The starting design is a 66-residue minibinder that lays its first strand along a strand of its target, a bacterial SnoaL-like domain-containing protein. All structures and binding outcomes here are computed rather than measured.

Target sequence: MSEASREIVLNAWKTFASHDAVQIEPVFTEDAEWLAPPGNATALALDCPSHMIGRTAIAGFLANDFGRLFVADVEVTFRGIHATDDLVVIEETMRSTLPGGGHYENDYCLVFELRDGLIHRVREYMDTSRAHRMVFGAGGI

Starting binder: STISSEVLNIPTEDGKMIRIRFEKDEDNNEYIITKTDADGDEETKRFPASDPSSFPIVIRIFFKLN

In silico complex, binder last:
Amino acid sequence: MSEASREIVLNAWKTFASHDAVQIEPVFTEDAEWLAPPGNATALALDCPSHMIGRTAIAGFLANDFGRLFVADVEVTFRGIHATDDLVVIEETMRSTLPGGGHYENDYCLVFELRDGLIHRVREYMDTSRAHRMVFGAGGI
Amino acid sequence: STISSEVLNIPTEDGKMIRIRFEKDEDNNEYIITKTDADGDEETKRFPASDPSSFPIVIRIFFKLN
Repeated sequence: MSEASREIVLNAWKTFASHDAVQIEPVFTEDAEWLAPPGNATALALDCPSHMIGRTAIAGFLANDFGRLFVADVEVTFRGIHATDDLVVIEETMRSTLPGGGHYENDYCLVFELRDGLIHRVREYMDTSRAHRMVFGAGGI
Repeated sequence: STISSEVLNIPTEDGKMIRIRFEKDEDNNEYIITKTDADGDEETKRFPASDPSSFPIVIRIFFKLN
């Protein structure tokens, strides 16, 4: 039950690291949505929406857009993984190198809602103030 | 040559960490996945990028955490 939902999300996360839309799309429902904070630094820097609608948009971002900002040395550390039957919460720290060689580091909480064994909704939360300072401040892009 | 690598660190139930590294070998058009267990022992799998359908199967089998 909760072990199954945890495995679904952990296996999905591993496909995100492939940066290959063909690998990523099947882990989402067709009409899945990803909700990130409006005006967040990543969306602004990439000129991408903070609210992605449909698995094609989500997979396109993860495959083609994410790496335009987080250009090297991506390291994700899970701080907590909490699962129920249909919901998984991941607390994680992401580190990466930005364009120009600056360091990025931030903390995220992602809530994964599952439907029929697939990811149907992702609600992303982060330290938005820190993200803006690291991306647009001194040593940023 | 390898264009990019990404690392995922996952805690186990006993409080140890597993490290998974993802790379692409552009010269051979292969994905490379390396698992490092809590004791530092490494295990590496390669698979052709030309057959992306094998990627989810390898992840599920090779890196199942329970």

Binder V7 and N9 pair backbones with target V74, V76 and F78, while binder L8 nestles against target W13, V76 and F78. Alongside, the binder's helix sets F55, I59 and F63 against a helical patch around target K14.

We begin with S4→R, at a first-strand serine with no steady target contact. In this variant, predicted recognition of the target improves, so it becomes the baseline, the best design so far and the one we build on. The arginine rests against target H19, probably helping by reaching a surface that serine cannot.

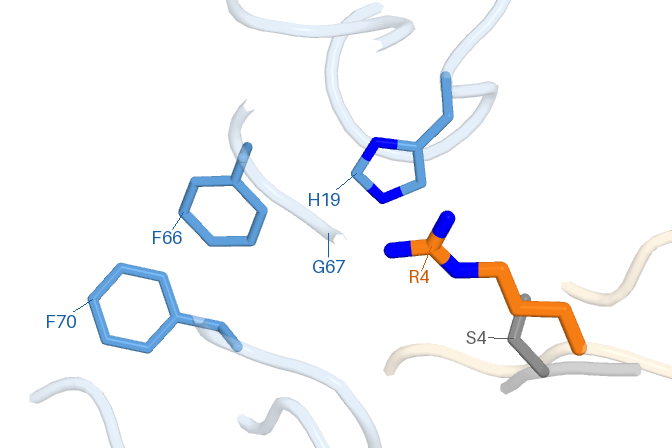
S4→R, with the old side chain in gray, the new one in orange, and target H19, F66, G67 and F70 in blue. Only one of the repeated predictions is pictured each time, with dashes for its possible hydrogen bonds; some don't hold up in repeat predictions, and the text doesn't count them.

Next, E6→W replaces a first-strand glutamate that touches target A17 and V74 and hydrogen-bonds to H19. Taken on its own, it appears binding-neutral in the model and is not kept. Tryptophan retains those contacts and adds packing with target W13, F16, H19 and F66, so more contact need not mean a better design.

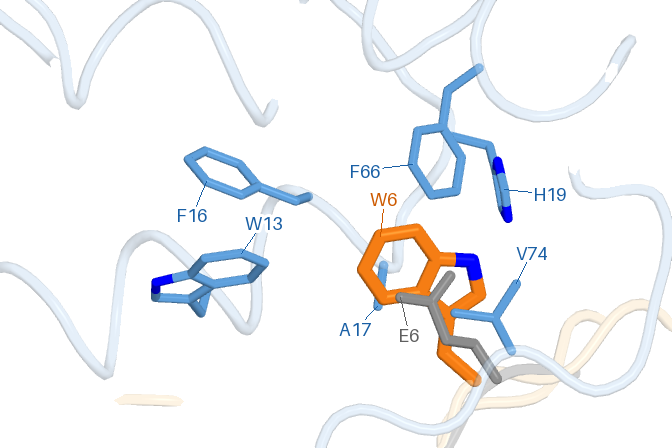
E6→W among target W13, F16, A17, H19, F66 and V74.

P52→T and L65→V change two loop residues. The proline touches target V22 and hydrogen-bonds through its backbone to Q23, while the leucine has no steady partner. With both in place, the target is predicted to be engaged far better, and the pair joins the baseline. T52 preserves the proline's contacts, and V65 gains a backbone hydrogen bond to target R6. That bond may help, but neither change can be credited alone.

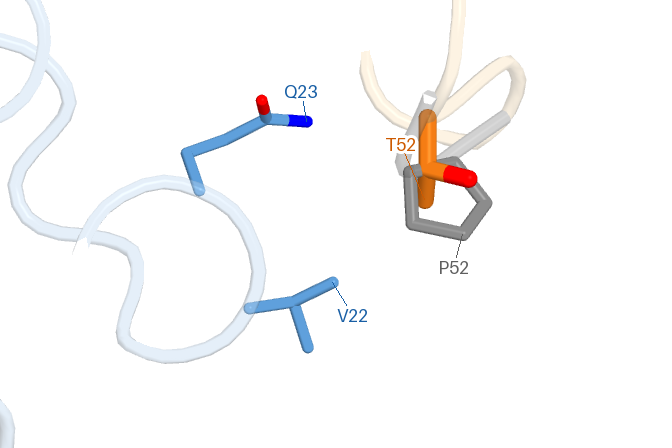
P52→T beside target V22 and Q23.

Then come F22→L, R60→H and N66→E. Second-strand F22 lies against target K14 and A17, helical R60 grazes target N11, and terminal N66 grazes target R6. Their predicted effect is to weaken binding greatly, so all are dropped. L22 trades target K14 for S18, H60 stays marginal, and E66 sits near target E3 and E7. Charge repulsion and lost aromatic packing are both plausible causes.

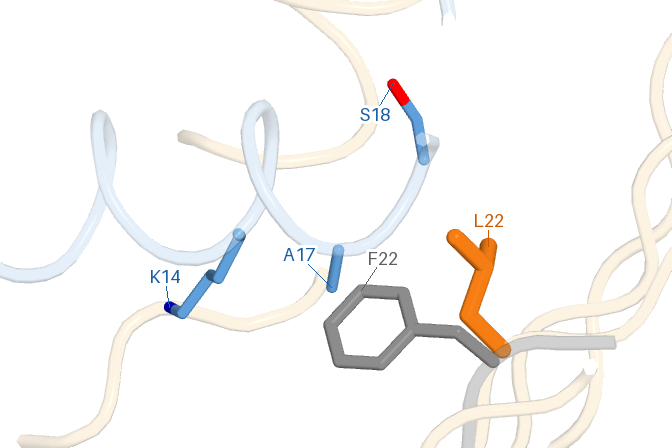
F22→L with target K14, A17 and S18.

S5→E alters a first-strand serine that only brushes target D73 and V74. Predicted affinity after this change is reduced, and serine stays. The glutamate makes no more contact, and binder V65 loses its bond to target R6. An extra negative charge may be unwelcome so near target D73.

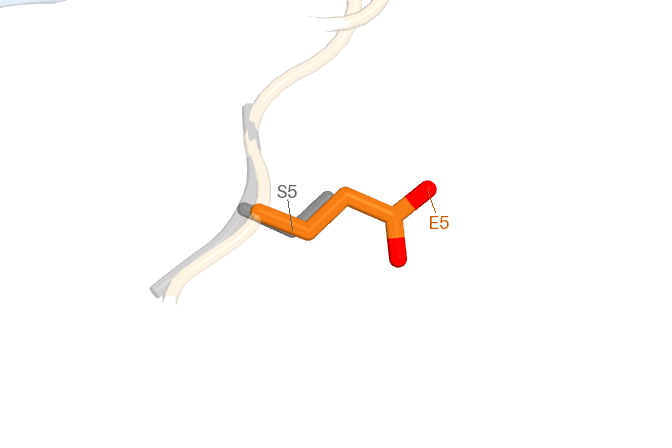
S5→E, with no target residue close enough to draw.

In the third strand, Y31→W replaces a tyrosine that leans on target S18 and hydrogen-bonds to its backbone. The computed verdict is probably a much worse binder, so the baseline stands. Tryptophan still touches S18 but lacks that bond, and backbone bonds to target Q23 and R6 also disappear. The bulkier ring may disturb how the binder sits.

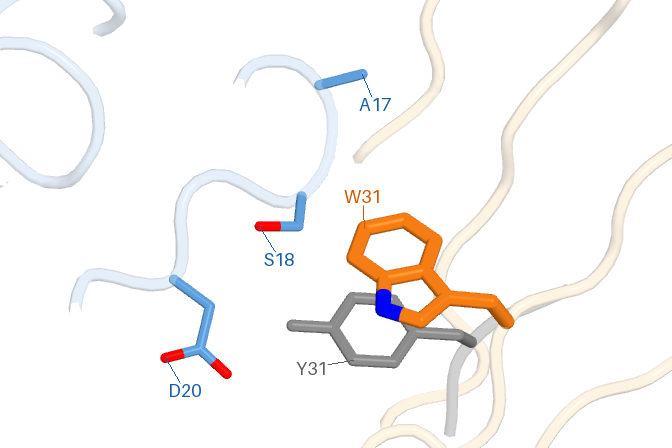
Y31→W near target A17, S18 and D20.

The next step pairs R4→Y with F63→W. In the current baseline, R4 touches target H19 and bonds to the backbone of A17 and S18, while helical F63 makes a backbone hydrogen bond to target K14. Predicted recognition is far poorer in this variant, and neither change is kept. Y4 loses the A17 bond, W63 presses against target L10 and K14, and the bond to target R6 goes. Either new ring could be responsible.

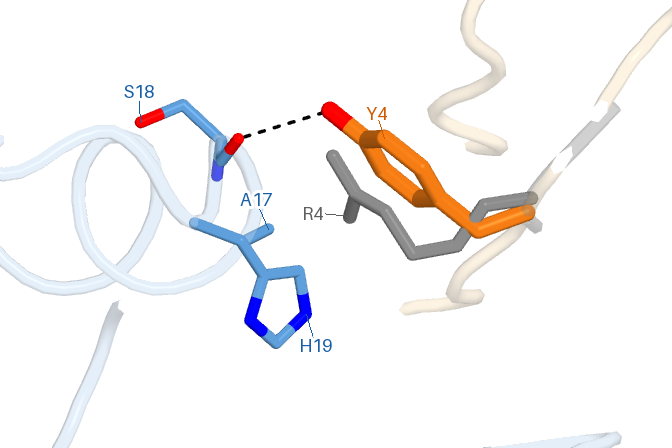
R4→Y with target A17, S18 and H19.

F63→L puts a smaller side chain on that same residue, whose backbone bonds to target K14. By itself, it appears to leave predicted binding about level, and phenylalanine stays. Leucine keeps the bond and also touches K14, suggesting that the ring is dispensable here.

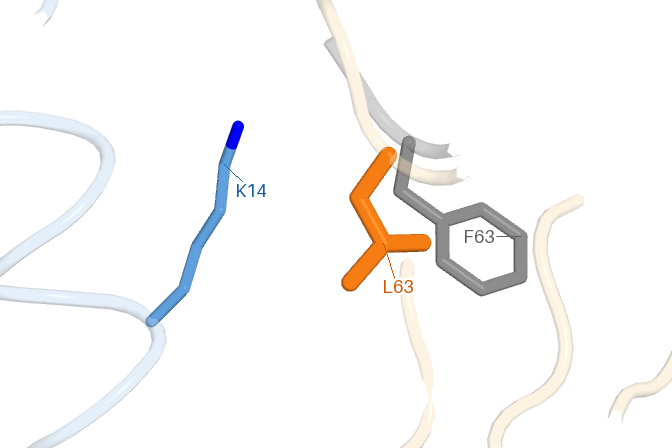
F63→L beside target K14.

S5→N, N9→D and K64→A arrive together. S5 brushes target D73 and V74, and loop residue K64 brushes target E7 and K14. N9, besides its strand pairing, hydrogen-bonds to target E75 and T77. With these in place, modelled engagement is far worse, and they are discarded. The binder cannot be placed reliably, so there are no new contacts to read. Repulsion between D9 and target E75 is a reasonable suspect, though this step does not isolate it.

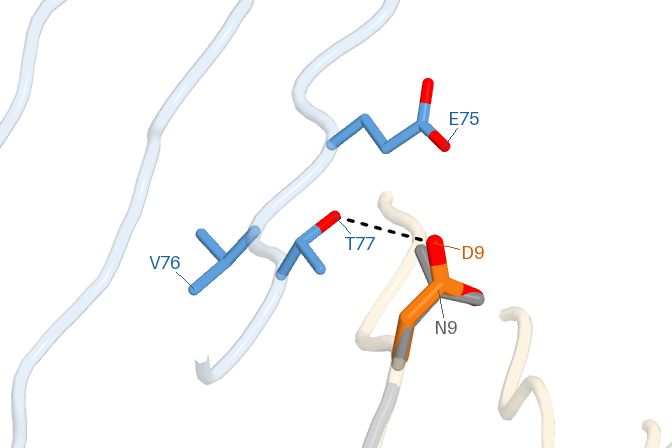
N9→D with target E75, V76 and T77.

I10→F and P56→G change a first-strand residue resting on target F78 and a helix residue skimming target Q23. Together they are expected to leave binding much as it is, and the baseline holds. F10 adds contact with target L10, while G56 stays peripheral. Losses elsewhere, including binder P11's contact with target I81, may offset the gain.

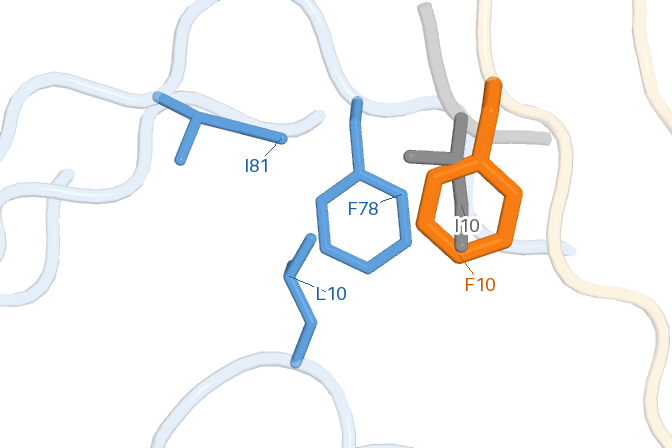
I10→F among target L10, F78 and I81.

Y31→L and F55→Y alter the tyrosine bonded to target S18 and a helix phenylalanine spanning target K14, T15, S18 and Q23. Predicted affinity falls sharply, so both are dropped. L31 has no steady contact, and Y55 keeps only K14 and T15. Both positions let go of target S18, which may explain the drop.

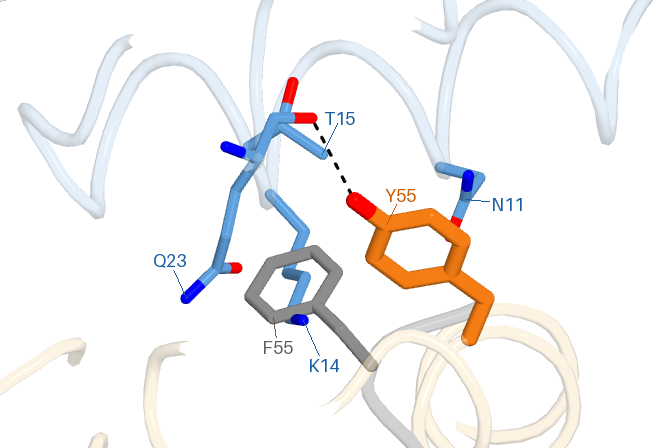
F55→Y, with the old binder laid onto the new pose, near target N11, K14, T15 and Q23.

Now take E6→T, K24→R and E26→Y. E6 contacts target A17, H19 and V74, while second-strand K24 and loop residue E26 have no steady partners. The prediction is probably a better binder, and all three enter the baseline. T6 keeps the glutamate's contacts, R24 and Y26 lightly approach target H19, and binder I10 gains target L10. Threonine's liking for strands or the removal of two acids could help, but their shares cannot be separated.

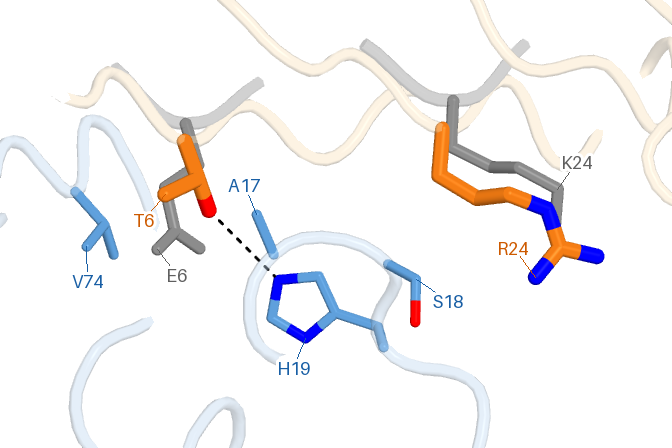
E6→T and K24→R with target A17, S18, H19 and V74.

S5→T returns to the serine skimming target D73 and V74. In this variant, predicted recognition improves on the baseline, and the change is kept. T5 forms a backbone-to-backbone hydrogen bond with target V74. Its branched side chain probably steadies the strand and extends the pairing, without the charge that glutamate brings.

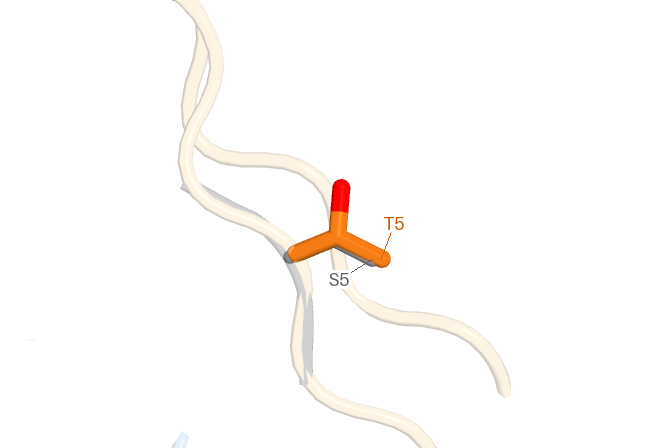
S5→T, with no target residue near enough to be shown.

F55→I replaces the helix ring lying across target K14, T15, S18 and Q23. On its own, it is predicted to disfavor binding strongly, and it is rejected. Isoleucine reaches only Q23 of those four. Being hydrophobic seems insufficient here, and the broad, flat shape of phenylalanine probably matters.

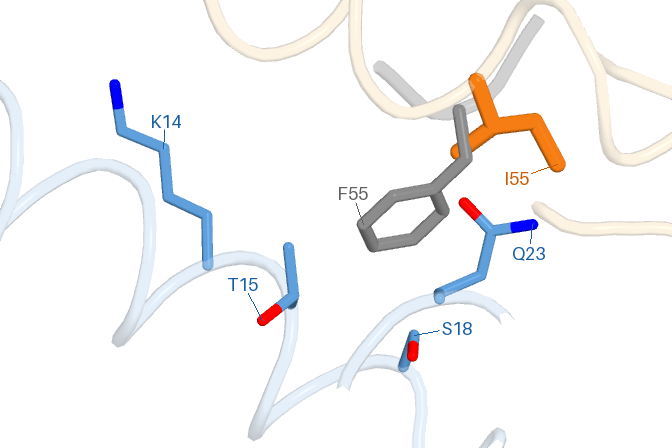
F55→I with target K14, T15, S18 and Q23.

A helical turn along, I59→Q changes a residue that both touches target K14 and bonds to it through the backbone. With glutamine in place, modelled engagement is worse, so isoleucine stays. Q59 keeps both contacts and adds target N11, but the binder's tail loses its contacts with target R6 and E7. A nonpolar side chain may better suit the hydrocarbon stem of K14.

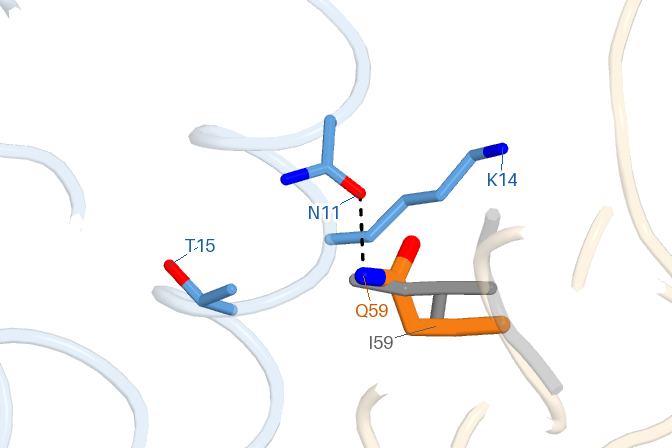
I59→Q near target N11, K14 and T15.

E13→K reverses the charge of a loop glutamate close to target E3. Its predicted effect is to leave binding about the same, and it is not adopted. K13 forms a salt bridge with E3, but binder I10 loses target F78 and binder Y31 loses its bond to target S18. Those losses may cancel the benefit.

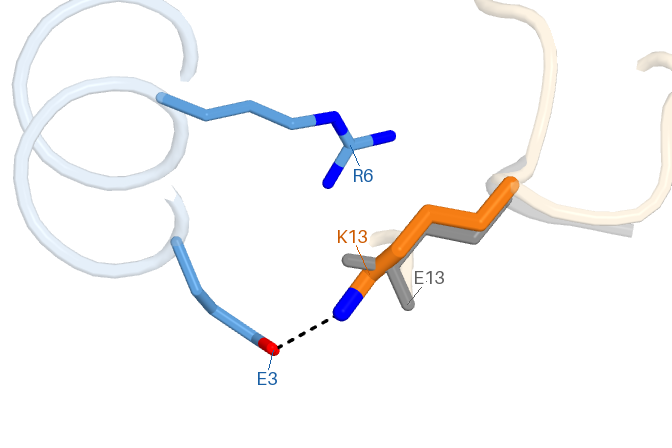
E13→K with target E3 and R6.

The best design overall carries S4→R, S5→T, E6→T, K24→R, E26→Y, P52→T and L65→V, and is predicted to bind far better than the start.

Final binder: STIRTTVLNIPTEDGKMIRIRFERDYDNNEYIITKTDADGDEETKRFPASDTSSFPIVIRIFFKVN

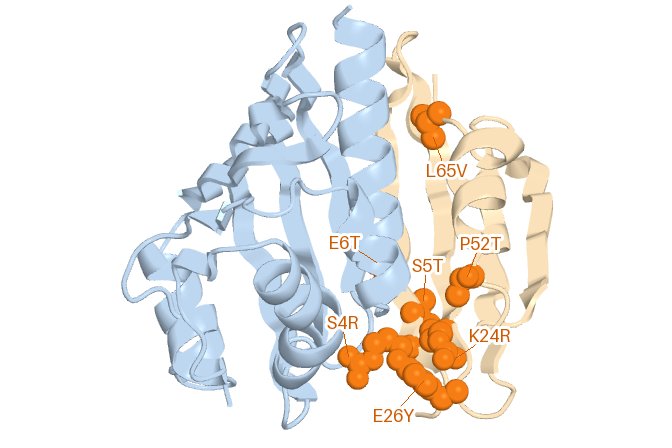
The final complex, with the target in pale blue, the binder in pale orange, and side chains that differ from the start as orange spheres.

Against this target, the predictions favor a binder strand paired with target V74 to F78. That means threonine at binder position 5, alongside nonpolar V7, L8 and I10 and a neutral, hydrogen-bonding N9. Arginine suits position 4, where it reaches target H19. On the neighboring patch, they favor binder F55 across target K14 to Q23, nonpolar I59 on target K14, and Y31 bonded to the backbone of target S18. Binder T52 and V65, favored as a pair, make backbone bonds to target Q23 and R6.

Binder positions 6, 13 and 63 tolerate some variety. The predictions argue against replacing Y31 or F55, putting glutamine at 59, or placing an acid at 5. More tentatively, since these were tested only alongside other changes, they also argue against shrinking F22 or adding acids at 9 and 66, near the target's own negative charges.